The target is the Fe-S cluster assembly iron-binding protein IscA from Bacillota, and the chain used here may be only one domain of it.

Target sequence: MIVITEKAINFLNKKGRREVIIEYPEYRASCECAFVQVPEIFAKKPKTEENYCKTVVDGVEVFLSKQVALPAENDVTIDLDSFLGIKSLTVSGFKSED

Starting design, a 91-residue minibinder: SRALERIFLRQARIVDESDYSPEELISRIMRLRREEGLPEPHAVALIAVVAERFGEEYKELLREVMGKISPEAVREMMRLLERYREEKRRN

Predicted starting complex, target first:
Amino acid sequence: MIVITEKAINFLNKKGRREVIIEYPEYRASCECAFVQVPEIFAKKPKTEENYCKTVVDGVEVFLSKQVALPAENDVTIDLDSFLGIKSLTVSGFKSED
Amino acid sequence: SRALERIFLRQARIVDESDYSPEELISRIMRLRREEGLPEPHAVALIAVVAERFGEEYKELLREVMGKISPEAVREMMRLLERYREEKRRN
Repeated sequence: MIVITEKAINFLNKKGRREVIIEYPEYRASCECAFVQVPEIFAKKPKTEENYCKTVVDGVEVFLSKQVALPAENDVTIDLDSFLGIKSLTVSGFKSED
Repeated sequence: SRALERIFLRQARIVDESDYSPEELISRIMRLRREEGLPEPHAVALIAVVAERFGEEYKELLREVMGKISPEAVREMMRLLERYREEKRRN
């Protein structure tokens, strides 16, 4: 199941956005970077929808890449992070290695 | 370390060459920070590359961010940026 936190919804509303893309990064790290296989999230529409599965969660259109499988036992959480005052969307729940 | 410098250099090229928006690039930098342990000077150096490419709004953001890190981190950030400029001149 996909869940969006209140902080993430408020961020999207403030930016006037109702769409997000969840997909693997275009530039995969070499064998030196074991975490490259975790999906990332962007507040944008895809250029074409054919490589994505669309679902609506709390009024937000979530475009999930067909290459990304939803976990069977975990919620996927869309949240908001902060770094030195900079805000950005996060997505988690795809790996159970915690 | 050499591995962290390689990561920085690769990510700096992605910042300069990708189709991502500056907001998306900053989001990716924050993810590297959170999930891969990218050190603070490296992350701020990547933000500086974003600011150089995308202009005044992001240069103001960079100044604000630089005010929140130690002088030692600023010096390391500057070293990383010089290393990237040298690499670009060779290629």

Every structure and every outcome below is computed by a structure prediction model, and none has been checked by experiment.

The starting design serves as the first working design, and the first variant carries a single replacement, Val50 to Leu, in the binder's third helix. It scores about level with the working design, which stays as it is. Val50 has no steady contact with the target, and neither does Leu50. The two side chains are both hydrophobic and differ little in size, so a small predicted effect away from the interface is unsurprising.

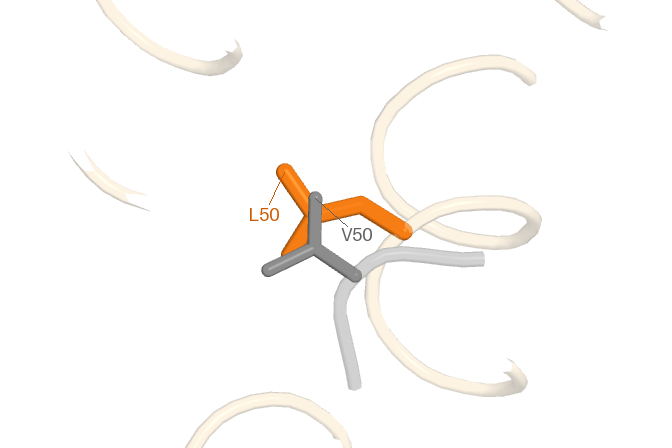
Close-up of Val50 to Leu, with the old side chain in gray and the new one in orange; target residues would be blue, but none is close enough to be drawn. Dashes in these pictures mark polar contacts in a single prediction; the text goes by what most predictions agree on, which may be fewer bonds.

The next variant makes four replacements in the binder: Ser27 to Ala and Glu35 to Lys in helix 2, Ala43 to Val in helix 3, and Val65 to Ala in helix 4. It scores far above the working design and replaces it. Ser27 hydrogen-bonds to the target's Ser88, while Ala27 only grazes that residue. Glu35 touches the target's Phe35 and Val38 lightly, and Lys35 keeps just a light touch on Phe35. Val43 rests on the target's Phe83 as Ala43 does, with a larger hydrophobic side chain. Ala65 has only slight contact with the target's Leu84 and Ile86, where Val65 packs firmly.

The binder also shifts on the target. Its Arg33 gains a salt bridge with the target's Asp81, and its Glu40 settles against the target's Leu84. In exchange, binder Ile14 leaves the target's Tyr27, Arg28 loses its salt bridge with the target's Glu40, and Arg34 no longer packs on Thr90. The new Arg33 salt bridge may contribute to the large predicted gain, but four replacements and a shifted pose arrive together, so no single one can be credited.

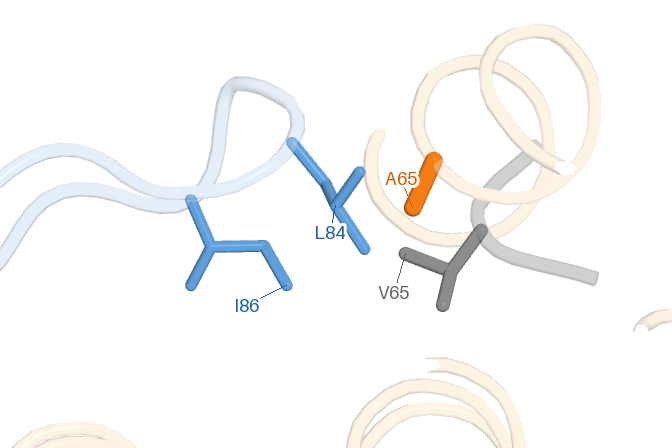
Close-up of Val65 to Ala, with the target's Leu84 and Ile86.

From this new working design, Ile26 in helix 2 is changed to Lys. Predicted affinity decreases sharply, and the replacement is dropped. Ile26 lies at the edge of the contact, lightly touching the target's Ile86 and Lys87. With Lys26 the model no longer places the binder with confidence, so there are no new contacts to interpret. A likely reason is that the replacement brings a positive charge to a spot beside a hydrophobic isoleucine and a lysine that is itself positive.

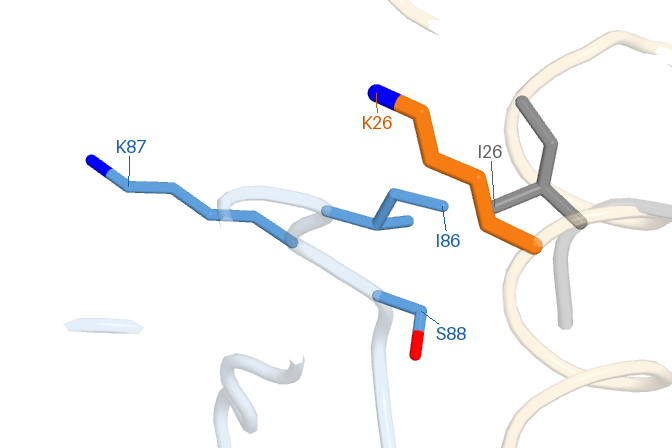
Close-up of Ile26 to Lys, with the target's Ile86, Lys87 and Ser88.

Another variant combines Ala27 to Leu, Arg28 to Tyr and Arg33 to Lys, all in helix 2, with Leu61 to Ile in helix 4. It is expected to be a weaker binder than the working design, which is kept. The contacts alone would not suggest this. Leu27 packs on the target's Phe42, where Ala27 only brushes Ser88. Tyr28 reaches the target's Tyr27 and Phe35, where Arg28 has no steady partner. Lys33 keeps both the salt bridge with the target's Asp81 and the packing on Phe83, and Ile61 stays on Ile86 as Leu61 does.

Elsewhere, binder Arg10 gains a salt bridge with the target's Glu32, the side chain of binder Tyr20 hydrogen-bonds to the backbone of the target's Glu26, and binder Arg31 packs on Phe35. The one listed loss is the packing of binder Met30 on the target's Ser82. These contacts don't explain the result, and the four replacements cannot be separated.

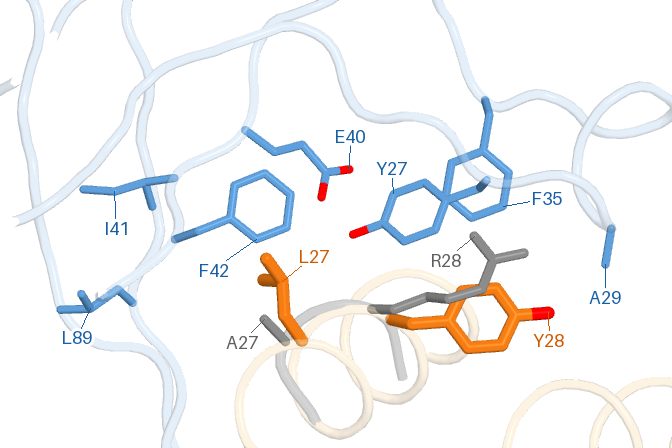
Close-up of Ala27 to Leu and Arg28 to Tyr, with nearby target residues including Tyr27, Phe35, Glu40 and Phe42.

Arg33 is then changed on its own, to Val. The modelled interface deteriorates, and Arg33 stays. In the working design this helix 2 residue does two jobs, forming a salt bridge with the target's Asp81 and packing on Phe83. Val33 keeps only the second, because it has no charge to offer the aspartate. Binder Tyr20 again gains a side-chain hydrogen bond to the backbone of the target's Glu26, but that does not make up the difference in the prediction. The lost salt bridge is the probable cause.

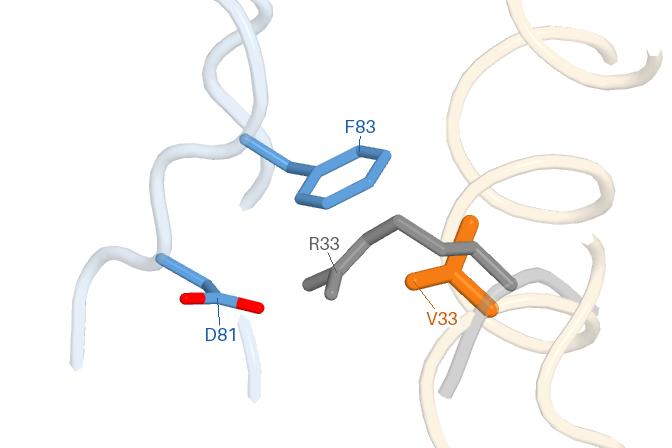
Close-up of Arg33 to Val, with the target's Asp81 and Phe83.

Glu23, near the start of helix 2, is replaced by Lys. The variant scores far below the working design and is set aside. Glu23 makes a slight contact with the target's Arg17, and Lys23 makes no steady contact at all. Farther along the helix, binder Met30 loses its packing on the target's Asp81 and Ser82. Like charges repel, so a lysine facing Arg17 is a plausible source of the trouble, though the link to Met30 is not clear from the contacts.

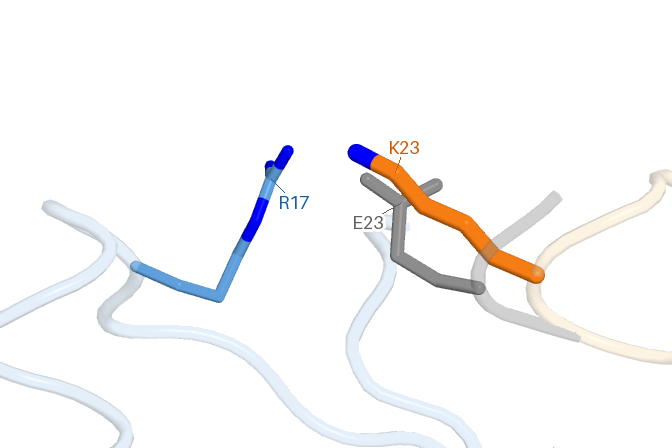
Close-up of Glu23 to Lys, with the target's Arg17.

Four replacements follow together: Glu24 to Leu and Arg28 to Ser in helix 2, Ile47 to Trp in helix 3, and Ile69 to Phe in the loop after helix 4. This combination is predicted to impair binding severely, and the working design is unchanged. Glu24 normally forms a salt bridge with the target's Lys44 and packs on Phe42 and Lys44. Ile47 packs on the target's Ile86 and Ile69 on Leu84, while Arg28 has no steady contact. The model finds no reliable placement for the variant. Leu24 cannot pair with Lys44, which may contribute, but the blame cannot be divided among the four.

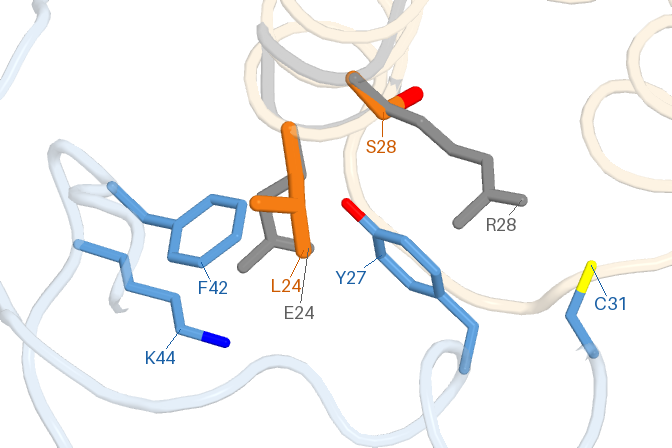
Close-up of Glu24 to Leu and Arg28 to Ser, laid onto the working design's pose, with the target's Tyr27, Cys31, Phe42 and Lys44.

Met30, in the middle of helix 2, is changed to Glu. Predicted affinity falls drastically, so Met30 remains. It packs on five target residues, Asp81, Ser82, Phe83, Ile86 and Ser88. Once Glu30 takes its place, the predicted pose can no longer be trusted. A negative charge is poorly suited to a site lined by Phe83 and Ile86, and the target's Asp81 carries the same charge, so repulsion is a reasonable inference.

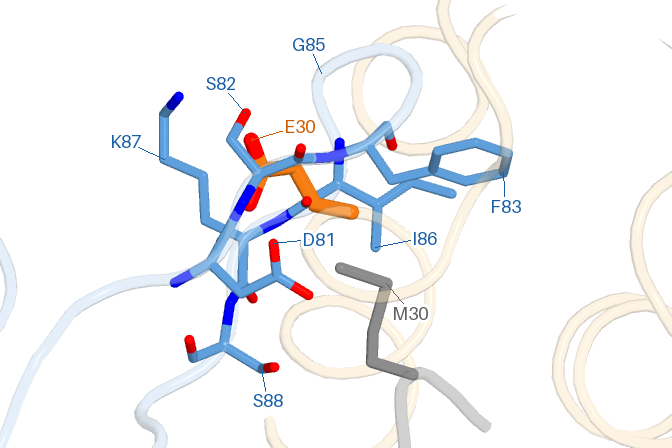
Close-up of Met30 to Glu, laid onto the working design's pose, with target residues including Asp81, Phe83, Ile86 and Ser88.

Position 23 is changed again, this time from Glu to Leu. The modelled interface improves, and Leu23 is carried forward. Where Glu23 has only a slight contact with the target's Arg17, Leu23 packs on Phe11, Lys15 and Arg17. Leucine is hydrophobic and uncharged, so it can rest against Phe11 and the carbon-rich stretches of the two basic side chains without repelling them. That probably accounts for the predicted gain.

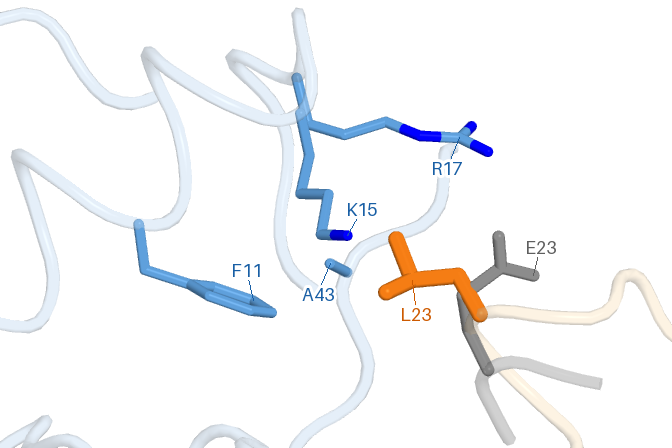
Close-up of Glu23 to Leu, with the target's Phe11, Lys15, Arg17 and Ala43.

On the updated working design, Ile7 to Pro in helix 1, Arg28 to Glu in helix 2, Ile47 to Tyr in helix 3 and Leu61 to Ala in helix 4 are made together. The variant is expected to be a far weaker binder and is not kept. Ile7 has no steady target contact. Arg28 now packs on the target's Phe42, and both Ile47 and Leu61 pack on Ile86. None of the new contacts can be read, because the model loses confidence in the pose. Proline tends to disrupt a helix, so Pro7 may do harm without being at the interface, but the combination does not isolate it.

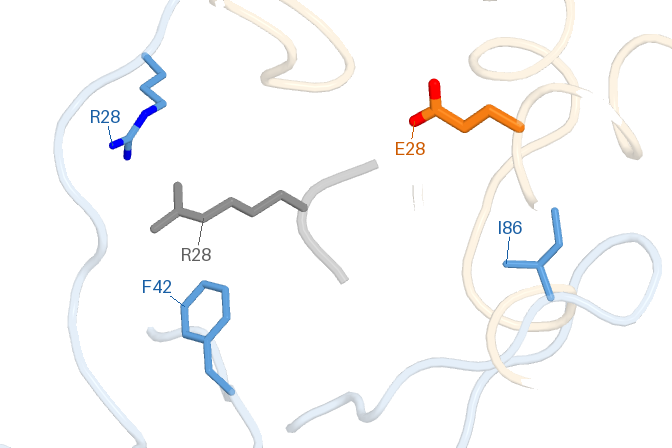
Close-up of Arg28 to Glu, laid onto the working design's pose, with the target's Arg28, Phe42 and Ile86.

Ser21, in the loop just before helix 2, is changed to Asp. Predicted affinity increases, and Asp21 joins the working design. Ser21 has no steady contact with the target, whereas Asp21 forms a salt bridge with the target's Arg17. Opposite charges at a previously unused position offer a simple explanation for the predicted gain.

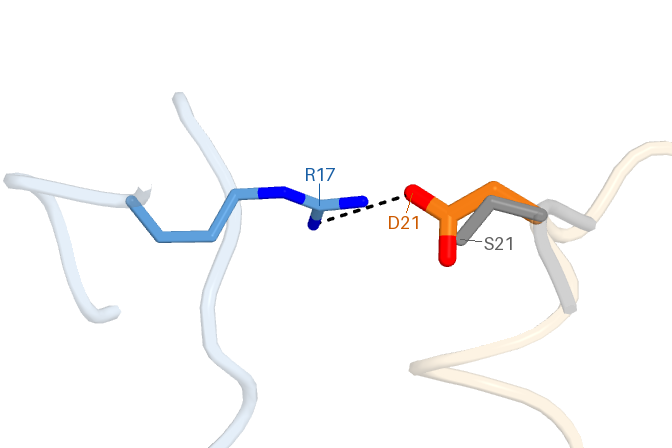
Close-up of Ser21 to Asp, with the target's Arg17.

In helix 2, Arg31 is replaced by Tyr. This variant scores below the working design, so Arg31 stays. Arg31 packs on the target's Glu40 and forms a salt bridge with it. Tyr31 still packs on Glu40 and adds contacts with the target's Pro25 and Tyr27, but it cannot supply the positive charge. The extra contacts evidently don't compensate in the prediction, and the missing salt bridge is the likely reason.

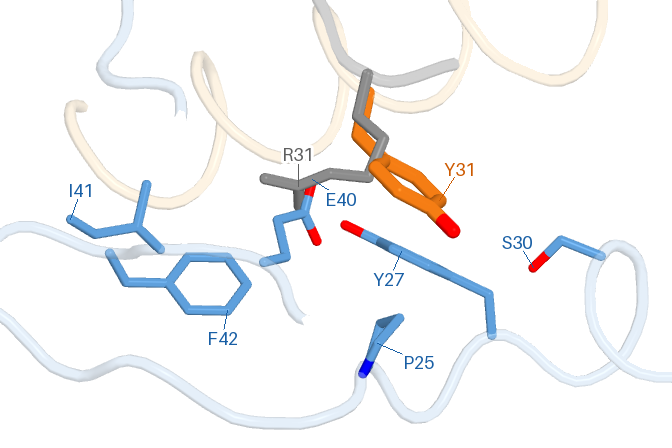
Close-up of Arg31 to Tyr, with target residues including Pro25, Tyr27, Glu40 and Phe42.

Another group changes Glu24 to Trp, Arg33 to Met and Arg34 to His in helix 2, along with Glu40 to Arg in helix 3. It is predicted to bind far more weakly than the working design, which is retained. Three of the original residues form salt bridges: Glu24 with the target's Lys44, and Arg33 and Arg34 with Asp81. Binder Glu40 packs on the target's Leu84. With all four replaced, the model offers no dependable pose. Loss of charge pairing is a fair suspicion, but the share of each replacement is unknown.

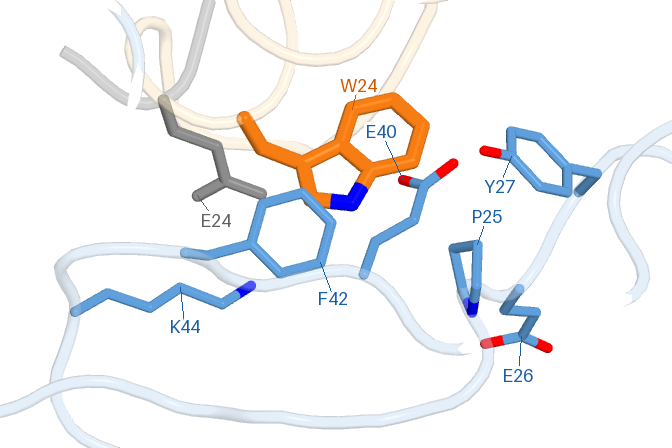
Close-up of Glu24 to Trp, with target residues including Tyr27, Glu40, Phe42 and Lys44.

Met30 is tested again, now as His. The variant is predicted to be a weaker binder, and Met30 is kept. His30 packs on the same five target residues, Asp81, Ser82, Phe83, Ile86 and Ser88, and its side chain adds a hydrogen bond to the backbone of Ile86. On contacts alone it should do at least as well, so they do not explain the result. Histidine is more polar than methionine, which may suit this partly hydrophobic site less.

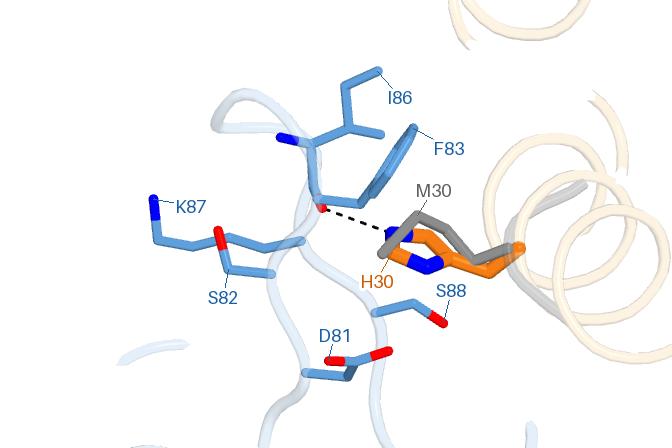
Close-up of Met30 to His, with target residues including Asp81, Phe83, Ile86 and Ser88.

In helix 3, Ile47 is changed to Phe, this time with nothing else altered. The modelled interface deteriorates, and the isoleucine stays. Both side chains pack on the target's Ile86, so the listed contacts show no difference. Phenylalanine is larger and may fit less comfortably in the space available, but that is only an inference.

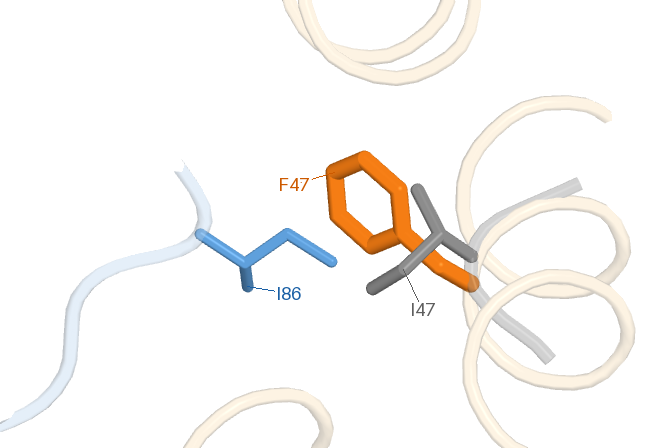
Close-up of Ile47 to Phe, with the target's Ile86.

Met30 is next replaced by Tyr. Predicted affinity drops by a large margin, and the working design does not change. Tyr30 gains a hydrogen bond to the target's Asp81 and still packs on Asp81, Phe83 and Ser88, but it gives up Ser82 and Ile86. Binder Ala65 also loses its packing on Ile86. The reduced hydrophobic contact around Ile86 probably matters more to the prediction than the added hydrogen bond.

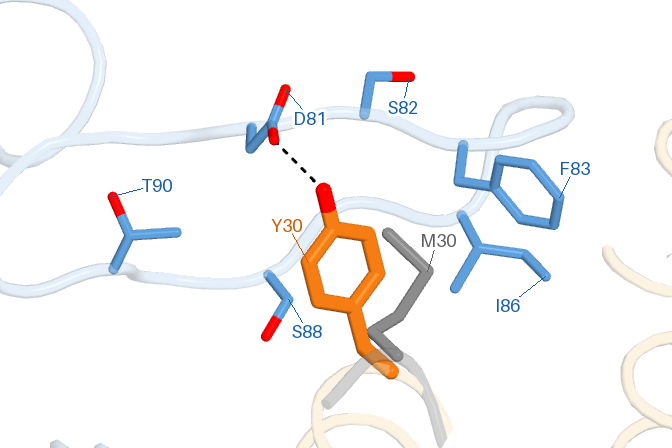
Close-up of Met30 to Tyr, with target residues including Asp81, Phe83, Ile86 and Ser88.

Leu23 is changed back to Glu, now with Asp21 alongside. The variant scores below the working design, and Leu23 stays. Glu23 packs on the target's Lys15 and Arg17, as Leu23 does here, and adds a salt bridge with Lys15. Binder Arg28 gains packing on the target's Tyr27, while binder Ala27 loses its contact with Phe42. The new salt bridge would suggest the opposite result, so the contacts leave this one largely unexplained.

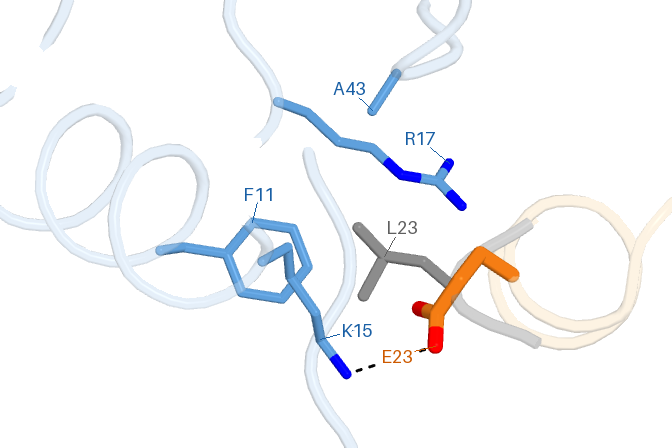
Close-up of Leu23 to Glu, with the target's Phe11, Lys15, Arg17 and Ala43.

The best design overall is therefore the working design that carries Asp21, Leu23, Ala27, Lys35, Val43 and Ala65. It scores far above the starting design, and its interface is predicted with confidence.

Best design: SRALERIFLRQARIVDESDYDPLELIARIMRLRRKEGLPEPHVVALIAVVAERFGEEYKELLREAMGKISPEAVREMMRLLERYREEKRRN

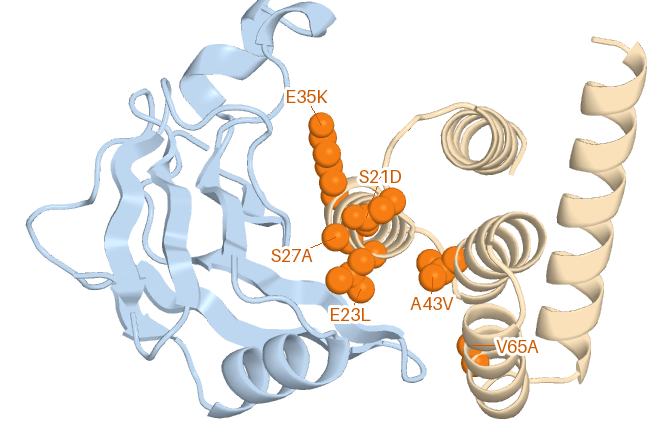
The whole complex, with the target in pale blue, the binder in pale orange, and the side chains that differ from the starting design as orange spheres.

Taken together, the predictions favor a binder whose second helix carries most of the interface, with helices 3 and 4 closing around the target's Phe83, Leu84 and Ile86. The clearest demand is at position 30. Methionine spans the target's Asp81, Ser82, Phe83, Ile86 and Ser88, and Glu, His and Tyr are each predicted to be worse there, even when they add a hydrogen bond. Nearby, position 26 should not carry a lysine. Position 47 favors isoleucine against the target's Ile86; Phe alone is predicted to weaken binding, and Trp and Tyr appear only in groups that fail to give a confident pose.

Around the target's basic patch, Lys15 and Arg17, the predictions favor leucine at position 23 over glutamate, with lysine worst, and an aspartate at position 21 to pair with Arg17. A positive charge facing this patch is best avoided.

Charge pairing matters on the other side too. Arg31 should stay to meet the target's Glu40, and Arg33 to meet Asp81, since replacing either with an uncharged residue is predicted to cost affinity. Keeping Glu24 opposite Lys44 and Arg34 opposite Asp81 is sensible, but the evidence is weaker because their replacements were only tried in groups.

Other positions remain open. Ala27, Lys35, Val43 and Ala65 arrive together with a large predicted gain, and their separate contributions are unknown. Position 50, away from the target, appears to accept Val or Leu equally. The broader lesson is that an added contact does not guarantee a better prediction: a replacement also has to suit the charge, size and polarity of its surroundings.